# Designing a minibinder against a KTSC domain-containing protein

The target is a KTSC domain-containing protein from Pseudomonadota.

Target sequence: MKRRRVDSTNITSIGYDERTKILEIEFNSGSTYQYNNVPVSEYIKLINADSVGKHFHQNIKNNYGFKKL

Starting binder sequence: QSARVRRIARIIARFLDTFLDAARDGSSRAFVRRIIREFEKYARRKISSVSSRRERRQLRREARTVRAMMRRILRSQ

Co-folded model of the target and the binder:
Amino acid sequence: MKRRRVDSTNITSIGYDERTKILEIEFNSGSTYQYNNVPVSEYIKLINADSVGKHFHQNIKNNYGFKKL
Amino acid sequence: QSARVRRIARIIARFLDTFLDAARDGSSRAFVRRIIREFEKYARRKISSVSSRRERRQLRREARTVRAMMRRILRSQ
């Protein structure tokens, strides 16, 4: 999945596949996670958030199924 | 002038970047229309929260310019 770098203390890059609704996040630790069934609106809010890391923690981290890659 | 006003202006510009990146990546018309809709919701909510009438007018002018650019690009496709 193609990812874009973001300005965050915890997140290195974010990708989204609008067809599958999979959100992929590469963390500064080197770990990469895929989050399932993430609505397009949530992705758009995340990448345009004032703080990408804070938005992820508050709205995504514990609200969607995921797998570690 | 304020940190809040500067932050809102920065995010308005970021929405344009998000739109242009999606268009370059060949995203669907539905997806790029959703970026415009989310931008409109953000701008309406955040600009109205700014107490200064002068600063609200300035931010609304900027938001109108960005929205017009996005809609023109979408219509030309």
């Amino acid at each position: 999945m193609k990812r874009r770098r973001v300005d965050s203390t915890n997140i290195t890059s974010i990708g989204y596949d609008e067809r599958t609704k999979i959100l992929e996040i590469e963390f500064n630790s080197g770990s990469t996670y895929q989050y399932n069934n993430v609505p397009v609106s949530e992705y758009i809010k995340l990448i345009n958030a004032d703080s990408v890391g804070k938005h992820f923690h508050q709205n995504i981290k514990n609200n969607y199924g995921f797998k570690k890659l | 002038q304020s940190a809040r006003v500067r932050r809102i202006a920065r995010i308005i510009a970021r929405f344009l970047d998000t739109f242009l990146d999606a268009a370059r990546d060949g995203s669907s018309r539905a997806f790029v229309r959703r970026i415009i809709r989310e931008f409109e919701k953000y701008a309406r909510r955040k600009i109205s929260s700014v107490s200064s009438r002068r600063e609200r007018r300035q931010l609304r002018r900027e938001a109108r310019t960005v929205r017009a650019m996005m809609r023109r690009i979408l219509r030309s496709q």

All structures and outcomes here are computed predictions, unverified by measurement.

## The binder's loop and flanking helices

Is binding better after the binder mutations Ser27Arg/Phe31His?

Prediction: No, it is far worse. In the starting baseline, loop residue Ser27 grazes target Glu18, while Phe31 on helix 2 nestles among target Tyr16, Glu18, Val40 and Tyr43. The candidate has no reliable bound structure, perhaps because the smaller, more polar histidine gives up hydrophobic packing. The baseline stays.

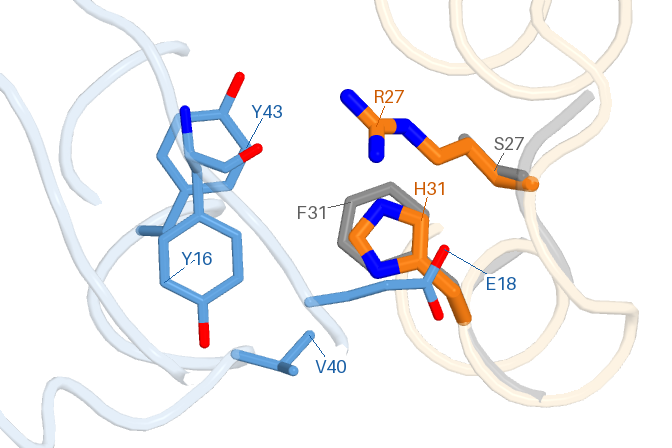
Ser27Arg/Phe31His is overlaid on the baseline pose, with old side chains gray, new ones orange, and target Tyr16, Glu18, Val40 and Tyr43 blue. Dashes in these pictures mark polar contacts in a single prediction; only those that persist from model to model count as bonds in the text.

Is Asp25Asn/Arg34Val enhancing, neutral or detrimental to affinity?

Prediction: Strongly enhancing, and this becomes the baseline. Binder Arg34 lies against target Val40 and Ile44, whereas valine meets Val40 and Ser41. Asn25 brushes target Lys2, where aspartate has no steady partner. Binder Phe31 also gains target Ile44, and Glu38 gains target Lys45, though Arg7 loses its salt bridge to target Asp50. Compact, nonpolar valine plausibly suits this patch, but neither mutation is tested alone.

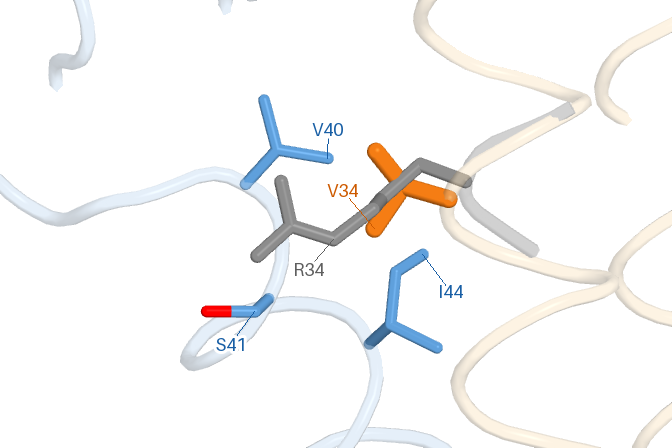
Arg34Val is shown with target Val40, Ser41 and Ile44.

Is Ile35Val/Glu38Ser a gain, a loss or neutral for binding?

Prediction: A large loss, so the baseline stands. Both shortened side chains still touch target Ile44, but Ser38 lacks glutamate's contacts with target Ser41 and Lys45. Helix 2 may need longer side chains to cover the target's helix.

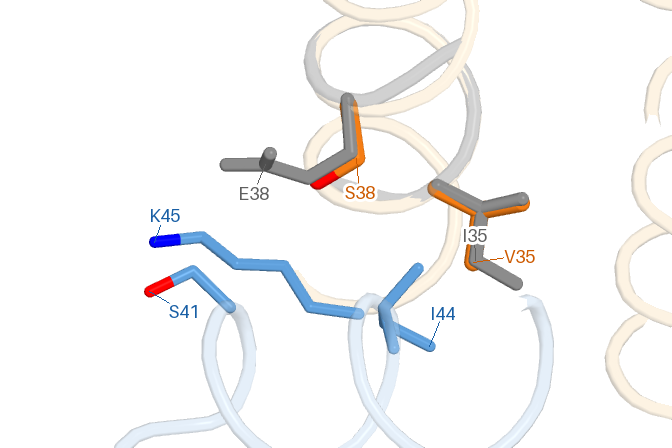
Ile35Val/Glu38Ser is shown with target Ser41, Ile44 and Lys45.

What does Phe15Ile/Thr18Pro/Phe31Met/Glu38Ile do to binding?

Prediction: Binding becomes much weaker, and the candidate is dropped without a dependable pose. In the baseline, binder Phe15 and Thr18 hold target Asn48, Phe31 sits by target Tyr43, and Glu38 lies along target Ile44. Proline removes threonine's hydrogen-bonding hydroxyl and may distort helix 1, though any of the mutations could contribute.

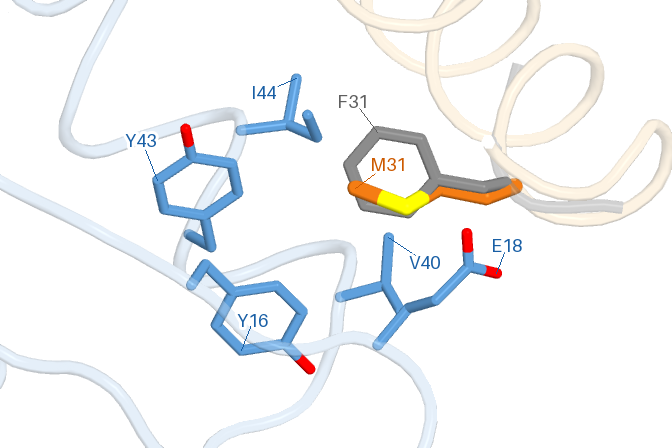
Phe31Met is overlaid on the baseline pose near target Tyr16, Glu18, Val40, Tyr43 and Ile44.

Is binding better after Ser27Arg/Phe31His on the baseline carrying Asn25 and Val34?

Prediction: Better, yes, and both mutations are kept. Binder Arg27 replaces serine's glancing contact with target Glu18 by a hydrogen bond to the target's Tyr16 backbone. His31 loses target Ile44 but retains phenylalanine's other neighbors and adds a hydrogen bond to target Glu18.

A polar ring seems suited to this partly charged site. Yet the same pair fares far worse in the starting design, so its benefit appears to depend on Asp25Asn/Arg34Val, for reasons the contacts leave unclear.

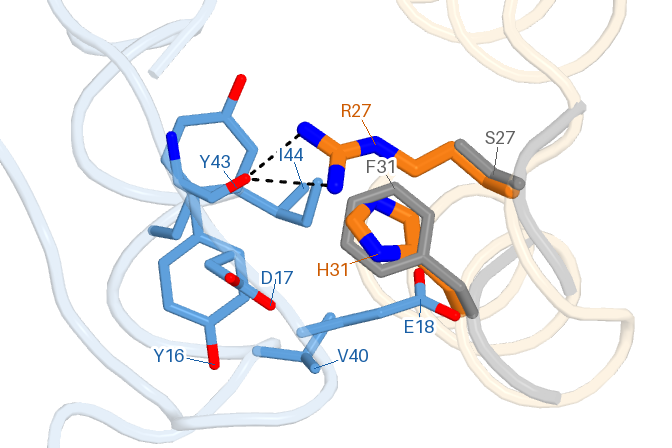
Ser27Arg/Phe31His is shown with target Tyr16, Asp17, Glu18, Val40, Tyr43 and Ile44.

## Around target Asn48, Lys2 and Arg4

How is the effect of Arg14Phe/Phe15Leu/Val34Lys/Glu38Arg on affinity classified?

Prediction: Strongly detrimental, and nothing carries forward. Binder Arg14 and Phe15 normally rest on target Asn48, Val34 on target Val40 and Ser41, and Glu38 on target Ile44 and Lys45. No convincing complex emerges. Arg38 may repel that lysine, while Lys34 returns a long, charged side chain to a largely nonpolar patch.

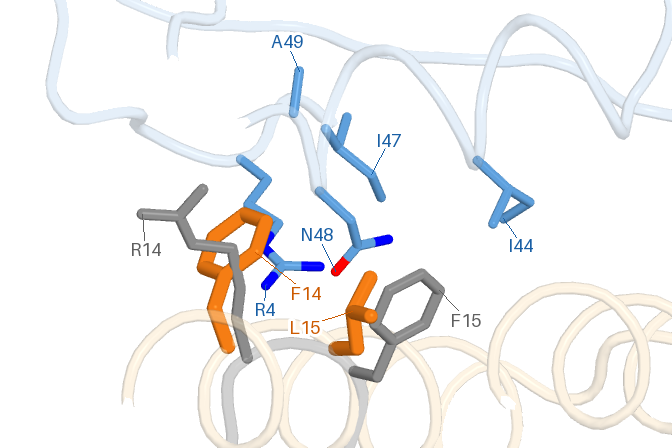
Arg14Phe/Phe15Leu is overlaid on the baseline pose near target Arg4, Ile44, Ile47, Asn48 and Ala49.

Does Asp21Asn/Ala23Val/Asn25Asp/Val32Leu count as a gain, a loss or neutral for binding?

Prediction: A gain, giving a new baseline. Binder Asp21 has no steady contact by this stage, but Asn21 leans on target Arg4. The restored Asp25 forms salt bridges with target Lys2 and Arg4, where asparagine only skims Lys2. Moving the negative charge one helical turn may align it better with this basic pair. Binder positions 23 and 32 make no lasting target contact before or after, though indirect effects are possible.

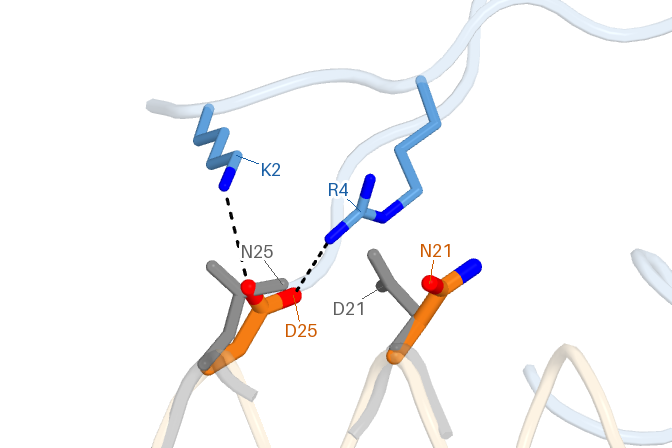
Asp21Asn/Asn25Asp is shown with target Lys2 and Arg4.

What consequence does Ile11Thr/Phe15Met/His31Lys/Tyr42His have for binding?

Prediction: Binding becomes far weaker, and the baseline holds. There, binder Ile11 and, faintly, Tyr42 touch target Asp50, Phe15 meets target Asn48, and His31 hydrogen-bonds to target Glu18. The candidate cannot be placed with confidence. Lysine could complement that glutamate's charge, but probably cannot reproduce a ring's packing against target Tyr16 and Tyr43.

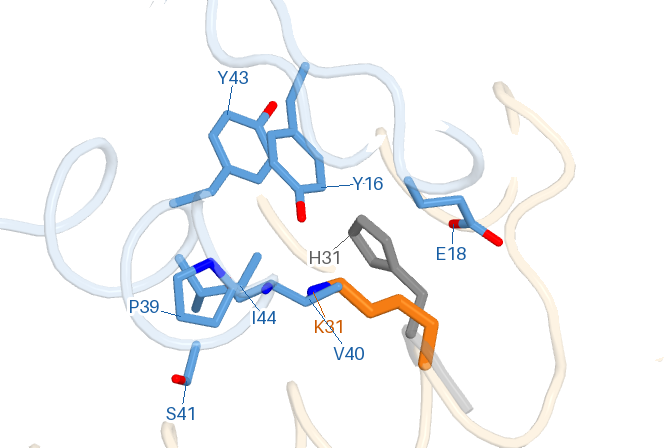
His31Lys is overlaid on the baseline pose near target residues including Tyr16, Glu18, Val40 and Tyr43.

Does Arg14Gln/Glu38Lys improve binding?

Prediction: No, it is much worse, and the pair is discarded. Binder Arg14 contacts target Asn48 and Glu38 contacts target Ile44 and Lys45, but the candidate has no trustworthy pose for comparison. Repulsion is plausible, since Lys38 adds positive charge where binder Lys41 already sits near target Lys45.

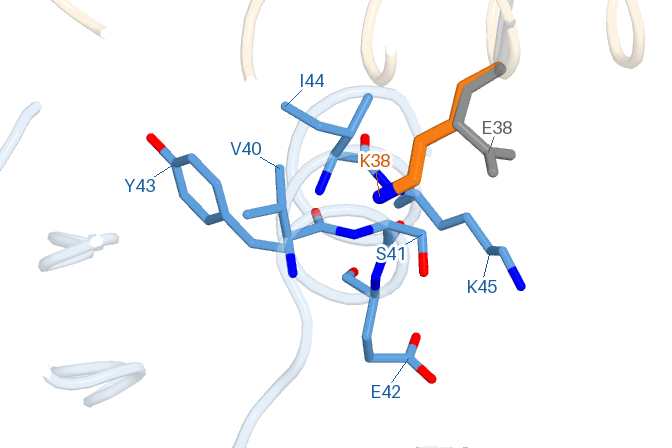
Glu38Lys is overlaid on the baseline pose beside target Val40 through Lys45.

Does Arg7Lys/Arg14Leu enhance affinity, leave it alone or harm it?

Prediction: It harms it greatly, so the baseline remains. Binder Leu14 keeps arginine's contact with target Asn48 and adds target Ile44, while Lys7 loses a faint touch on target Asp50. Elsewhere, binder Ile11 leaves that aspartate, and Asp25 loses its salt bridge to target Lys2. The added hydrophobic contact apparently cannot offset losses along helix 1.

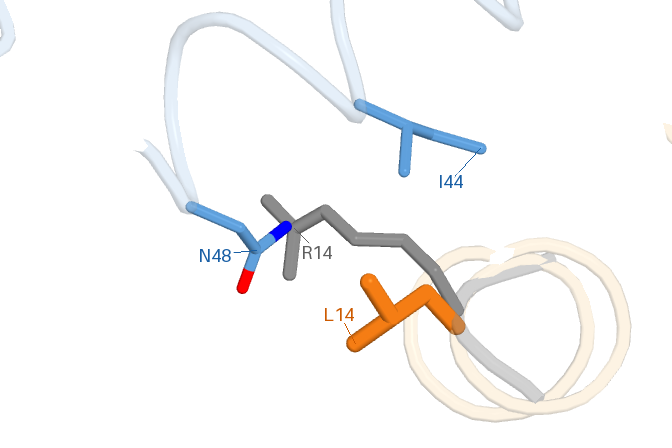
Arg14Leu is shown with target Ile44 and Asn48, with the baseline binder overlaid on the candidate's pose.

For binding, is Ile11Val/Arg14His/Phe15Tyr/Val34Ile a gain, a loss or neutral?

Prediction: A heavy loss, and the candidate is set aside. The mutations alter the baseline's packing against target Asp50 (binder Ile11), Asn48 (binder Arg14 and Phe15), and Val40 and Ser41 (binder Val34). Most are conservative, which may indicate a tight fit, but without a credible bound structure the cause is unresolved.

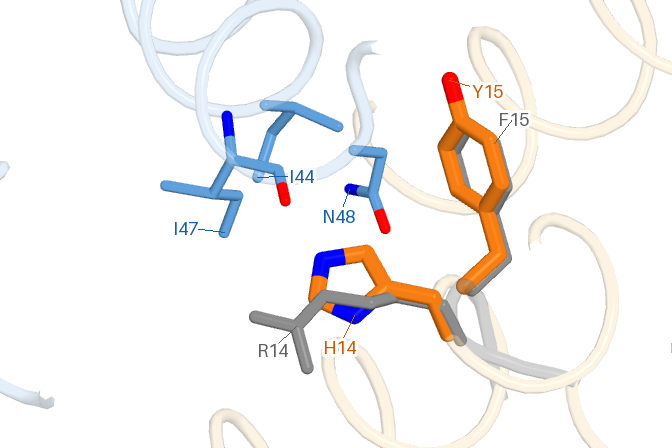
Arg14His/Phe15Tyr is overlaid on the baseline pose near target Ile44, Ile47 and Asn48.

## The charged rim and the target's helix

What happens to binding with Arg14Glu/Lys41Asp?

Prediction: It becomes much weaker, and neither mutation is kept. Asp41 could in principle relieve the like-charge pairing of binder Lys41 with target Lys45, yet no reliable pose results. Losing binder Arg14's packing against target Asn48 may outweigh any such relief, though the two charge reversals cannot be separated.

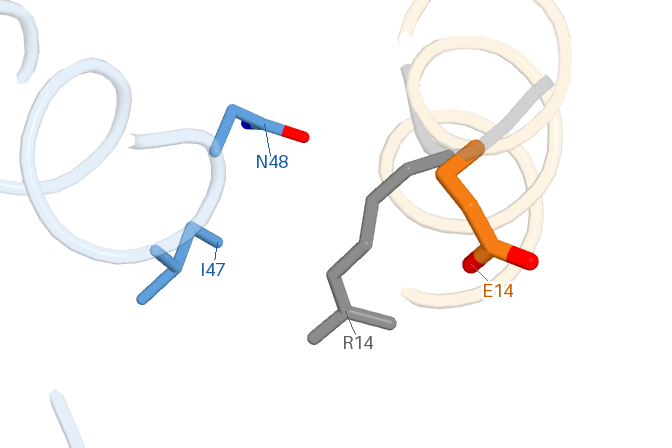
Arg14Glu is overlaid on the baseline pose near target Ile47 and Asn48.

Is binding better after Asp25Leu/Ile35Leu, or not?

Prediction: It is worse, and the baseline is unchanged. Binder Leu35 touches target Ile44 as isoleucine does, but Leu25 forfeits the salt bridges to target Lys2 and Arg4. Target Asp50 switches its salt bridge from binder Lys46 to Arg7, and binder Thr18 gains packing against target Ile47. The missing charge at position 25 is the likeliest explanation.

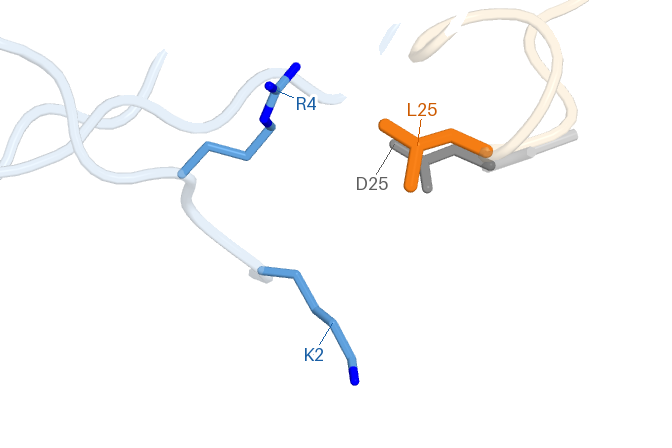
Asp25Leu is shown with target Lys2 and Arg4.

Is the effect of Asn21Arg/Glu38Asp on affinity enhancing, neutral or detrimental?

Prediction: Severely detrimental, and the candidate is rejected with its placement uncertain. Binder Asn21 rests against target Arg4, which another arginine might repel. Asp38 preserves glutamate's charge but is one carbon shorter, perhaps too short to lie along target Ile44 and Lys45.

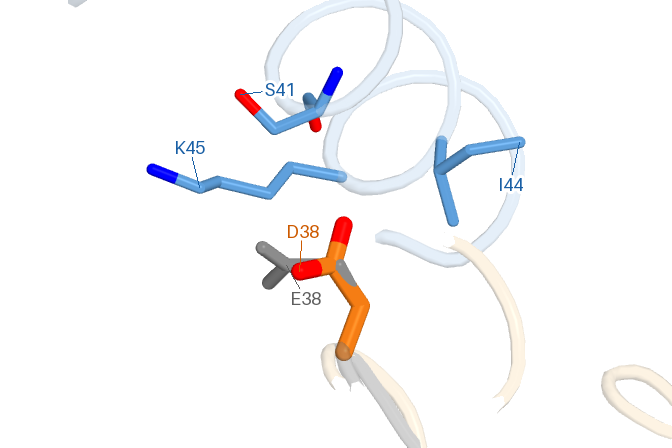
Glu38Asp is overlaid on the baseline pose near target Ser41, Ile44 and Lys45.

Which label fits binding after Arg14Ala/Phe15Met/Asp25Phe/Lys46Arg: gain, loss or neutral?

Prediction: Loss, by a wide margin, leaving the baseline in place. Binder Arg14 and Phe15 normally contact target Asn48, while Asp25 pairs with target Lys2 and Arg4, and Lys46 with target Asp50. No well-defined complex is found. Arg46 retains its charge, so reduced packing from Ala14 and lost salt bridges at Phe25 are more obvious suspects.

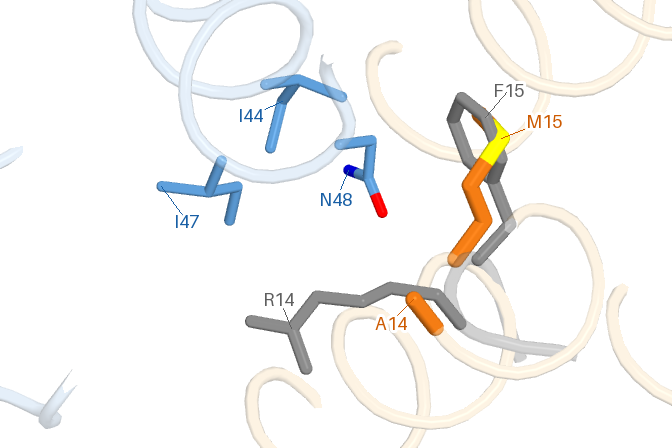
Arg14Ala/Phe15Met is overlaid on the baseline pose near target Ile44, Ile47 and Asn48.

How does Arg14Leu/Arg27Asn/Glu38Asp/Lys46Ile affect binding?

Prediction: Binding weakens sharply, and the baseline is retained. Isoleucine cannot form binder Lys46's salt bridge with target Asp50. The other mutations shorten side chains that reach target Asn48 (binder Arg14), the Tyr16 backbone (binder Arg27), and Ile44 and Lys45 (binder Glu38). Several contacts may fail together, though there is no dependable pose to confirm it.

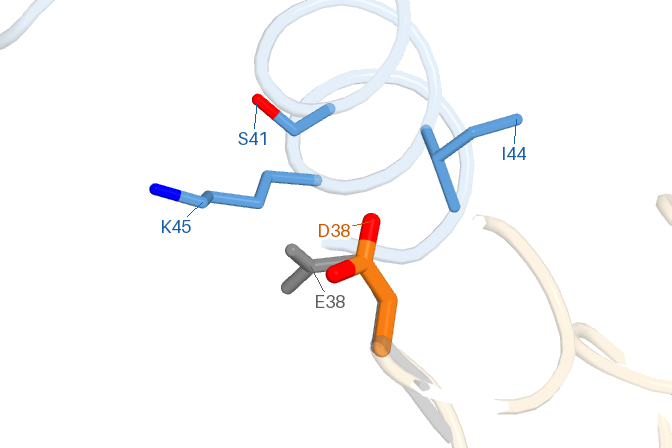
Glu38Asp is overlaid on the baseline pose beside target Ser41, Ile44 and Lys45.

## The interface as a whole

The best design carries Asp21Asn/Ala23Val/Ser27Arg/Phe31His/Val32Leu/Arg34Val and is predicted to bind far better than the starting design, with a confidently modelled interface.

Final binder sequence: QSARVRRIARIIARFLDTFLNAVRDGRSRAHLRVIIREFEKYARRKISSVSSRRERRQLRREARTVRAMMRRILRSQ

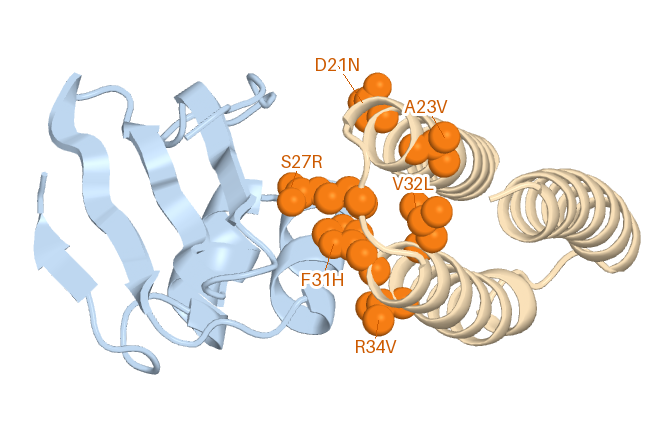
The final complex shows the target in pale blue and the binder in pale orange, with side chains that differ from the start as orange spheres.

What does this target want from a binder?

On helix 1, the predictions favor Arg14 and Phe15 packed against target Asn48, Thr18 hydrogen-bonded to it, and Ile11 beside target Asp50. Facing target Lys2 and Arg4, they favor a neutral amide at binder position 21 and an acid at 25. In the binder's loop, Arg27 and Ser28 supply hydrogen bonds to the target's Tyr16 backbone and Glu18, respectively.

On helix 2, they favor a ring at position 31, with histidine helping alongside Arg27 only after Asp25Asn/Arg34Val. Compact Val34, hydrophobic Ile35 and long, acidic Glu38 cover the target's helix from Val40 to Lys45, while binder Lys46 pairs with target Asp50.

The predictions argue against a hydrophobic residue at binder position 25, proline at 18, flexible chains at 31, and positive charge at 21, 34 or 38. Every candidate that replaces binder Arg14, Phe15 or Glu38 is predicted to bind far worse, so these are sensible residues to preserve, although none is ever mutated alone.